Biochemist: This site on the mRNA interferase MqsR mixes charged and greasy side chains with exposed loop backbone. How can an antibody Fv satisfy all three? Both antibody chains are numbered sequentially.

Target: MEKRTPHTRLSILKNMARNGLVSITNTALISASQIGFRSKQDLLEVVMALNTSDFYKSMTAHHDHTIWHEVYRPIYRGQPLYIKFIVSGNLLIVSFKEL

Starting Fv: VH: QVQLVQSGAEVKKPGSSVKVSCKASGGSFSKHFIGWVRQAPGQGLEWVGSVLPLFEKANYARKFQGRVTITADKSSNIAYMELTSLRFEDTAVYYCARFKSTPSPSLRGALSLYMDVWGQGTTVTVSS VL: QSALTQPPSASGSPGQSVTISCTGTYNDVGYYKDFSWYQQHAGKVPKLMIFEDSKRPSGVPDRFSGSKSGNTASLTVSGLQAEDEADYYCSSLNYKTNKFVFGGGTKLTVL

Predicted complex (target, then binder):
């Protein structure tokens, strides 16, 4: 299932990031480091710079339709990024890469 | 080699709109920023805006915000710039240009962007 | 008013060196990092001469060199030739806004 509207508002994502309620998968960390983002703080700065216009789509996980992925495509310091989140009790960054 | 070919000259009345096209041939288009730059007679280069076709995402100079729309059709490799509510001072040559990008040597997590391929320009004349 | 300031003109005799400056506004300190330079002969389309502050595309003579110190980029044309008479524009991306900007341009005259 896929939709062009956020499942979770960006303001909520930013509140979670601001309050330290953020985790990052190893895959996202590895991809981010390959394109110049070396710390959790670096990734959080990108999250805090997101605008609503950066939202791309929400989609459910293939194996569990109760799990929503939120995809943002910002341009950060000239760099087009693909960022995917899962929101539950906290914010999980599952993809962070250049495309 | 990538070439950018623009639509022909336009003569428009004040208050009307113009839509200029820019077709890429000989190379990939969708992952490059495509910029629009204008030059009024006897004046310097002025960035109007850019689009990244893959993201369908445009950014505009503050001066043109609200009057310009820059779009791209990925399947045809054509970018468009539409400027509305034309004024006499919009008389200019309008260039499209393709950006090249490289990892910035100056800033981690950034791209250096520069215009490596230019279209031939489209003269837009606004007269009554 | 451009956020990148260039002198409106520069001149030199054949064989001399000329340097054209490009300075970002104080309010944008740190947001203009990588500079490029474009040459435009009268009636022609602009041509990329320098990118990433100091790199030359293939086919650009090495008498064109670029440098940067702080918020100021410089284009130096050494061994000046008549064909170097043109307008020169610096440009940079503002990394905070993702907005691109050109300097006001410098008319280089070869005496």
């Amino acid at each position: 299932m896929e939709k062009r509207t956020p499942h979770t508002r960006l303001s909520i994502l930013k509140n979670m990031a601001r309050n330290g309620l953020v985790s990052i998968t190893n895959t996202a960390l590895i991809s981010a480091s390959q394109i110049g983002f070396r710390s959790k703080q670096d990734l959080l700065e990108v999250v805090m710079a997101l605008n609503t216009s950066d939202f791309y789509k929400s989609m459910t996980a293939h194996h569990d339709h109760t799990i929503w992925h939120e995809v943002y495509r910002p341009i950060y310091r000239g760099q087009p990024l693909y960022i995917k989140f899962i929101v539950s009790g906290n914010l999980l960054i599952v993809s962070f890469k250049e495309l | 080699q990538v070439q950018l070919v623009q639509s022909g000259a336009e003569v428009k009345k004040p208050g009307s709109s113009v839509k200029v096209s820019c077709k890429a041939s000989g190379g990939s288009f969708s992952k490059h920023f495509i910029g629009w730059v204008r030059q009024a007679p006897g004046q310097g280069l002025e960035w109007v805006g850019s689009v990244l076709p893959l993201f369908e995402k445009a950014n505009y100079a503050r001066k043109f915000q609200g009057r310009v729309t820059i779009t791209a059709d990925k399947s045809s490799n054509i970018a468009y710039m539409e400027l509305t509510s034309l004024r006499f001072e919009d008389t200019a040559v309008y260039y499209c240009a393709r950006f090249k990008s490289t990892p910035s040597p100056s800033l981690r997590g950034a791209l250096s962007l520069y215009m490596d391929v230019w279209g031939q320009g489209t003269t837009v004349t606004v007269s009554s | 008013q451009s956020a990148l300031t260039q002198p409106p003109s520069a001149s030199g005799s054949p064989g001399q060196s000329v340097t054209i400056s490009c300075t970002g506004t104080y309010n944008d300190v740190g947001y203009y990092k990588d500079f490029s330079w474009y040459q435009q002969h009268a009636g022609k389309v602009p041509k990329l001469m320098i990118f990433e502050d100091s790199k030359r595309p293939s086919g650009v003579p090495d008498r064109f060199s670029g440098s940067k110190s702080g918020n100021t980029a410089s284009l130096t044309v050494s061994g000046l030739q008549a064909e170097d008479e043109a307008d020169y524009y610096c440009s940079s991306l503002n990394y905070k806004t993702n907005k691109f900007v050109f300097g006001g341009g410098t008319k280089l005259t070869v005496l």

Structural biologist: The structures, and whether each change helps or hurts binding, are computed predictions that no measurement has confirmed. The starting Fv is our first reference.

Biochemist: Heavy-chain Arg108 touches target Gly36 and Arg38, salt-bridges Asp42 and hydrogen-bonds to Arg77 through backbone. What does Arg108Glu do?

Structural biologist: It ranks far worse, with no reliable pose. Glutamate might suit target Arg38, but probably repels Asp42.

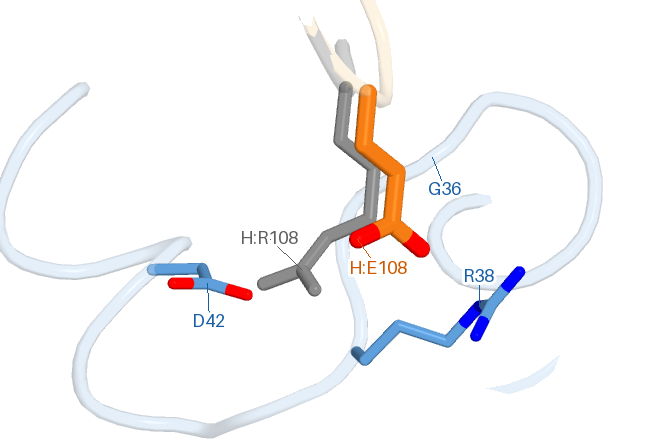
Heavy-chain Arg108Glu overlaid on the reference pose near target Gly36, Arg38 and Asp42, with the old side chain gray, the new orange and the target blue. These views use one predicted model apiece and draw its polar contacts as dashes; the text follows the consensus of the predictions, so the two can differ.

Biochemist: And heavy-chain Leu54Met with light-chain Leu93Met? Leu54 touches target Leu99 and makes a backbone hydrogen bond to Arg73; Leu93 grazes target Gly78.

Structural biologist: The calculation strongly disfavors the pair. No dependable pose emerges to explain why.

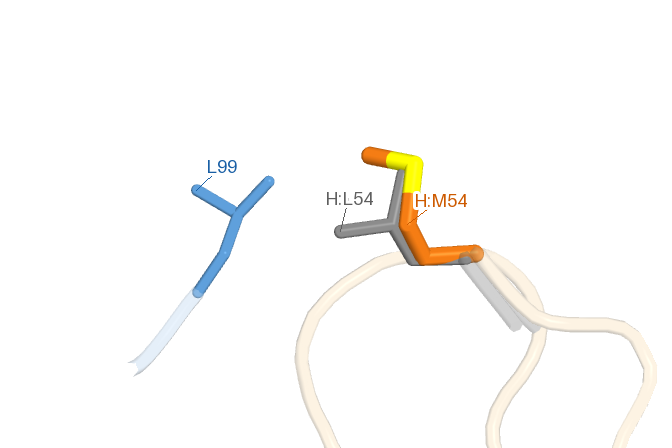
Heavy-chain Leu54Met overlaid on the reference pose beside target Leu99.

Biochemist: What about heavy-chain Arg108Pro/Ala110Pro? Arg108 has its bridge to target Asp42, and Ala110 rests against target Arg77.

Structural biologist: Far worse, and the placement is uncertain. Two nearby prolines may overconstrain the loop.

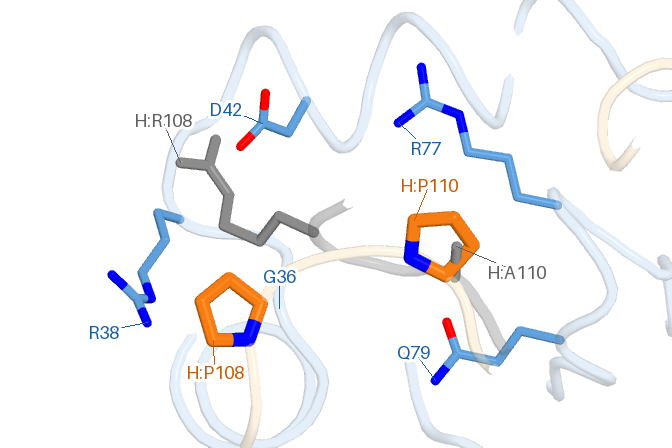
Heavy-chain Arg108Pro/Ala110Pro overlaid on the reference pose near target Gly36, Arg38, Asp42, Arg77 and Gln79.

Biochemist: Consider heavy-chain Ser101Arg/Leu111Phe. Ser101 has no persistent contact; Leu111 touches target Gly78 and Gln79 and pairs backbones with Arg77.

Structural biologist: This ranks better and becomes the reference. Arg101 meets target Pro80 and salt-bridges Glu98, while Phe111 keeps the backbone bond and lies against target Gln79 and Glu98. Charge pairing and broader packing could both contribute.

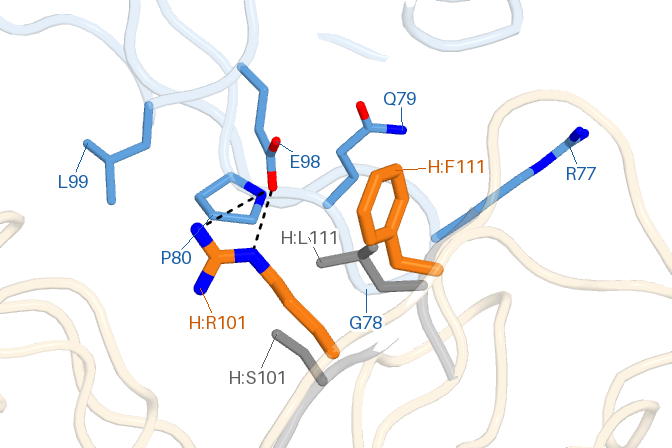
Heavy-chain Ser101Arg/Leu111Phe beside target Arg77, Gln79, Pro80 and Glu98.

Biochemist: Light-chain Leu93 only brushes target Gly78. How does Leu93Arg fare?

Structural biologist: It is heavily disfavored. Arginine hydrogen-bonds to target Arg77's backbone, but some heavy-chain packing on target Pro80 and Leu99 disappears, suggesting that accommodating it shifts the interface.

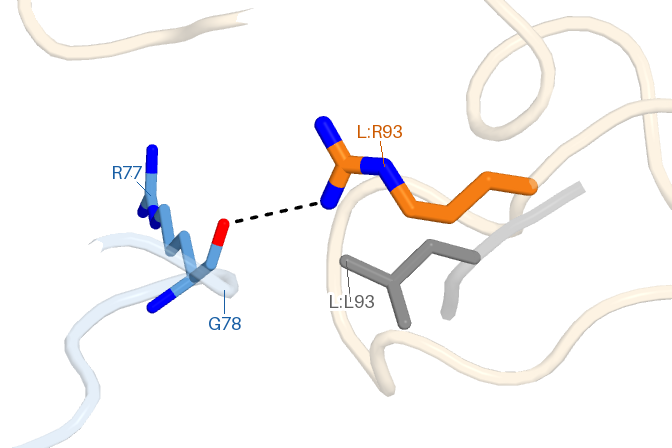
Light-chain Leu93Arg near target Arg77 and Gly78.

Biochemist: Heavy-chain Leu113 also skims target Gly78. What happens with Leu113Val?

Structural biologist: The design ranks far worse. Valine still skims that glycine, yet other contacts with target Pro80 and Leu99 are lost. Branching near the backbone may distort CDR-H3.

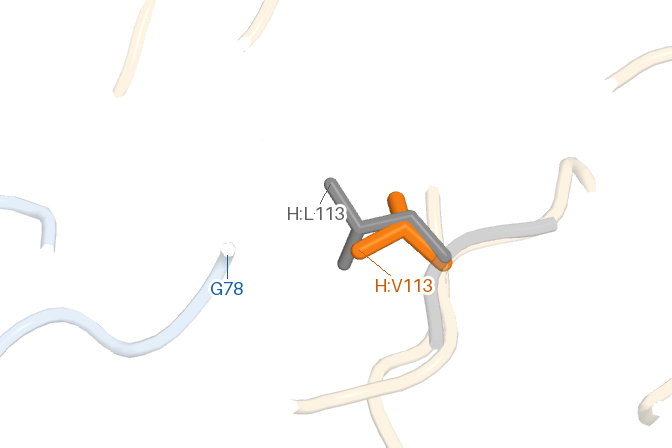
Heavy-chain Leu113Val near target Gly78.

Biochemist: And heavy-chain Phe55Trp/Leu113Arg? Besides Leu113's marginal contact, Phe55 covers target Arg73, Ile75, Pro80 and Leu99.

Structural biologist: The calculation favors this, making it the reference. Trp55 keeps those partners and adds target Leu81, while Arg113 has no stable contact. The larger ring plausibly fills this mostly nonpolar patch better, though the substitutions' effects are inseparable.

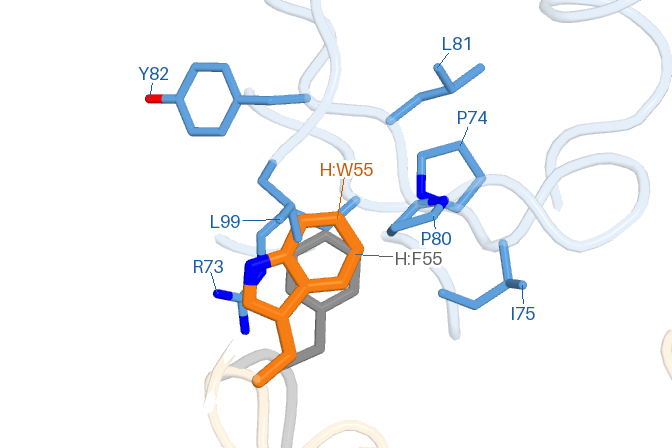
Heavy-chain Phe55Trp against target Arg73, Ile75, Pro80, Leu81 and Leu99.

Biochemist: Heavy-chain Arg108 now touches target Gly36 and sits near the like charge of Arg38. What about Arg108Pro alone?

Structural biologist: It ranks better and is carried forward. Proline nestles against target Arg38 and Asp42, with a backbone hydrogen bond to Arg77. Heavy-chain Gly109 gains a backbone bond to target Gly36, and heavy-chain Phe111 reaches target Ile35. With the Asp42 bridge already absent, removing repulsion and stiffening the loop probably help. The earlier double proline's result may reflect Ala110Pro or its different background.

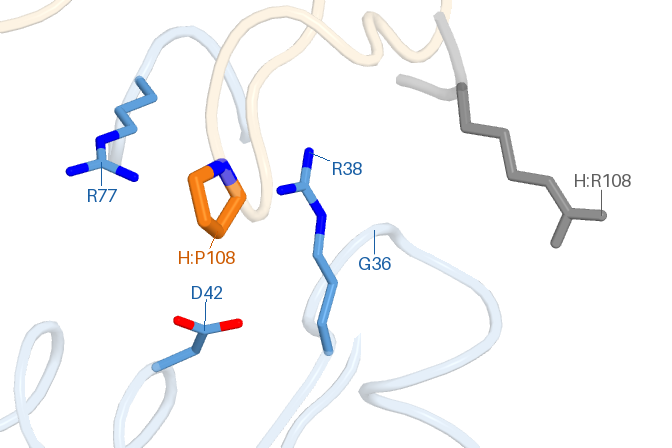
Heavy-chain Arg108Pro near target Gly36, Arg38, Asp42 and Arg77, with the old binder overlaid on the new pose.

Biochemist: Take heavy-chain Leu54Gln/Gly109Thr. Leu54 now hardly reaches target Leu99; Gly109's backbone bonds to target Gly36 and Gln79.

Structural biologist: That pair is disfavored. Gln54 contacts target Leu99, and Thr109 touches target Phe37 and hydrogen-bonds to Arg77. But the Gly36 bond goes, along with Pro108's packing on target Asp42 and Phe111's on target Ile35. Threonine may crowd the loop.

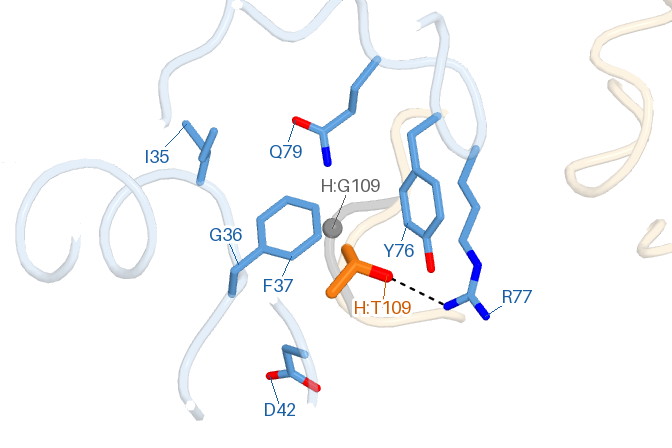
Heavy-chain Gly109Thr among target Ile35, Gly36, Phe37, Asp42, Arg77 and Gln79.

Biochemist: What of heavy-chain Gly109Glu/Phe111Asn? Gly109 has those backbone bonds; Phe111 lies against target Ile35, Gln79 and Glu98 and pairs backbones with Arg77.

Structural biologist: It ranks much worse, without a trustworthy pose. Adding charge at a tight spot and removing an aromatic surface could each hurt.

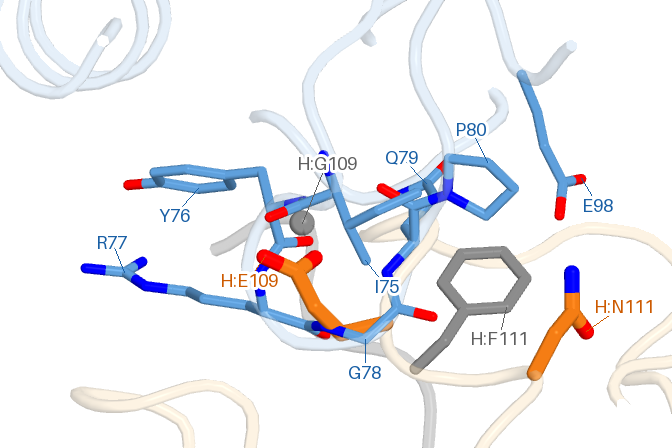
Heavy-chain Gly109Glu/Phe111Asn overlaid on the reference pose near target Arg77, Gln79 and Glu98.

Biochemist: And heavy-chain Trp55Phe/Arg101Gly? Trp55 spans the patch including target Leu81; Arg101 touches target Pro80 and bridges to Glu98.

Structural biologist: The calculation disfavors it. Phe55 misses target Leu81, and Gly101 holds no lasting contact. Either the lost packing or the lost salt bridge could be responsible.

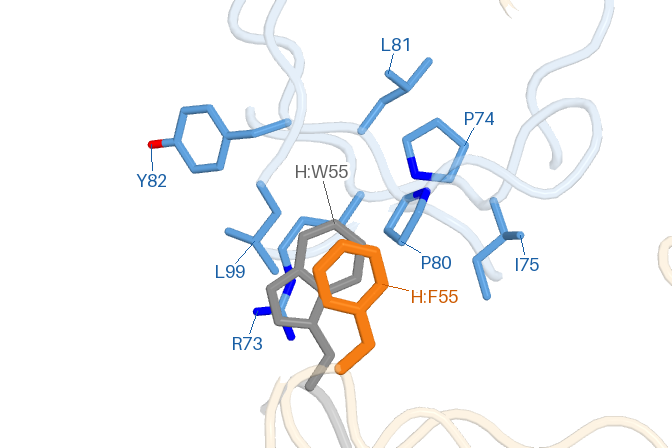
Heavy-chain Trp55Phe beside target Arg73, Ile75, Pro80, Leu81 and Leu99.

Biochemist: How about heavy-chain Leu107Ile/Gly109Phe? Leu107 leans on target Arg77, and Gly109 bonds to target Gly36 and Gln79.

Structural biologist: Worse than the reference. Ile107 scarcely reaches target Arg77. Phe109 contacts target Gly36, Phe37, Asp42 and Tyr76 but loses both backbone bonds, and neighboring heavy-chain residues lose packing. The ring may wedge the loop away.

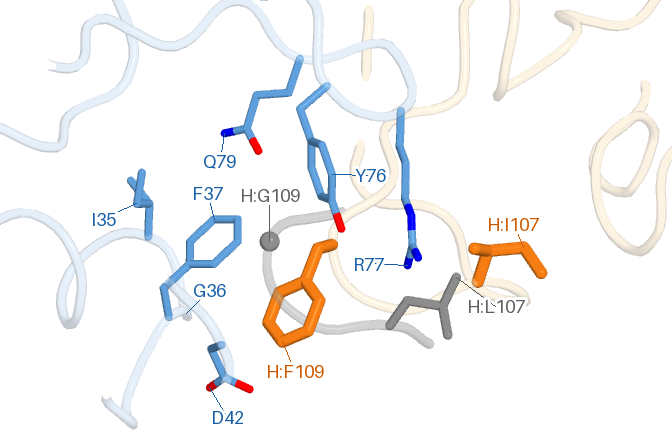
Heavy-chain Leu107Ile/Gly109Phe near target Gly36, Phe37, Asp42, Tyr76 and Arg77.

Biochemist: What does heavy-chain Phe111Trp do to the ring's contacts with target Ile35, Gln79 and Glu98?

Structural biologist: The ranking is essentially unchanged, so Phe111 stays. Tryptophan adds hydrogen bonds to target Gln79 and Ile35's backbone but gives up Glu98 packing, apparently an even trade.

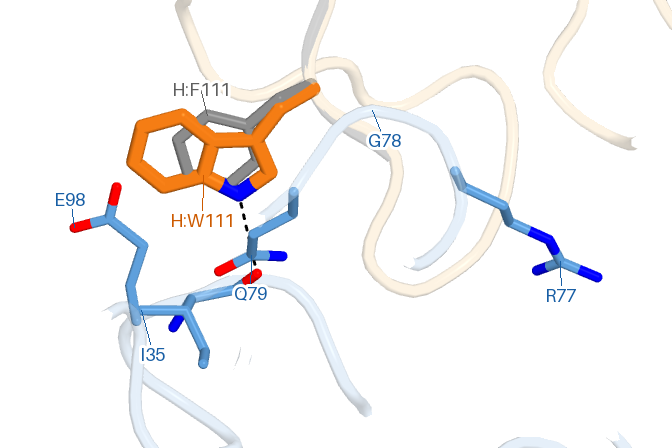
Heavy-chain Phe111Trp near target Ile35, Gln79 and Glu98.

Biochemist: And heavy-chain Gly109Leu alone, at the residue bonded to target Gly36 and Gln79?

Structural biologist: It ranks worse. Leucine touches target Gly36, Phe37 and Asp42, but both backbone bonds vanish, and heavy-chain Pro108 and Phe111 lose packing. This isolated substitution suggests that a side chain here blocks close approach.

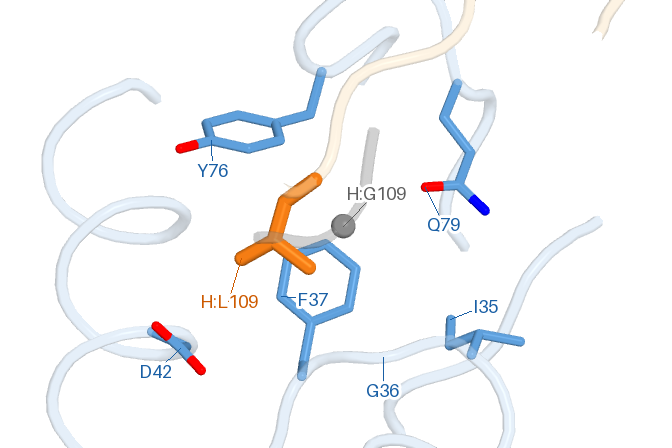
Heavy-chain Gly109Leu among target Ile35, Gly36, Phe37, Asp42 and Gln79.

Biochemist: Light-chain Tyr95 lies against target Arg77. What about Tyr95Arg?

Structural biologist: It is strongly disfavored. Arginine keeps that contact and hydrogen-bonds to target Arg77's backbone, but heavy-chain Lys57 loses target Asp54 and Ile75, and heavy-chain Leu107 loses target Arg77. Replacing an aromatic partner with a like charge probably unsettles the pose.

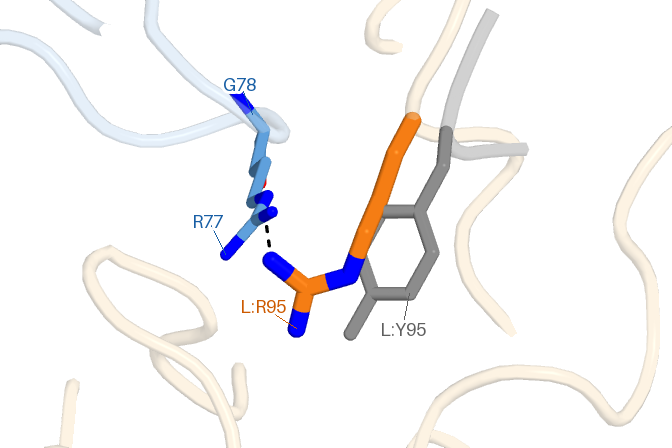
Light-chain Tyr95Arg near target Arg77 and Gly78, with the old binder overlaid on the new pose.

Biochemist: Which design is best overall?

Structural biologist: Heavy-chain Phe55Trp/Ser101Arg/Arg108Pro/Leu111Phe/Leu113Arg, with the light chain unchanged. It ranks far better than the start and has a confidently predicted interface, in which Arg113 hydrogen-bonds to target Gly78's backbone.

Final Fv: VH: QVQLVQSGAEVKKPGSSVKVSCKASGGSFSKHFIGWVRQAPGQGLEWVGSVLPLWEKANYARKFQGRVTITADKSSNIAYMELTSLRFEDTAVYYCARFKRTPSPSLPGAFSRYMDVWGQGTTVTVSS VL: QSALTQPPSASGSPGQSVTISCTGTYNDVGYYKDFSWYQQHAGKVPKLMIFEDSKRPSGVPDRFSGSKSGNTASLTVSGLQAEDEADYYCSSLNYKTNKFVFGGGTKLTVL

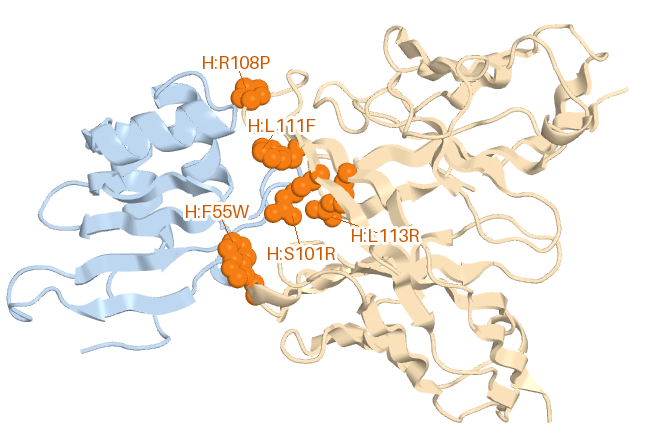
The final complex, with the target pale blue, the binder pale orange and substituted side chains as orange spheres.

Biochemist: So what does this target want?

Structural biologist: The predictions favor aromatic cover and a close backbone fit. Heavy-chain Trp55 and Phe33 cover target Ile75 and Pro80, while phenylalanine or tryptophan at heavy-chain 111 spans target Ile35 and Gln79. Heavy-chain Arg101 and Lys57 supply positive partners for target Glu98 and Asp54. In this background, heavy-chain Pro108 and Gly109 fit against the target's Gly36 and Arg77 loops. Light-chain Tyr95 flanks target Arg77, and light-chain Asn98 bonds to the backbone of target Ile75 and Gly78.

The predictions argue against glutamate at heavy-chain 108, bulk at 109, valine at 113 and arginine at light-chain 93 or 95. A new contact tends not to pay when it displaces existing ones.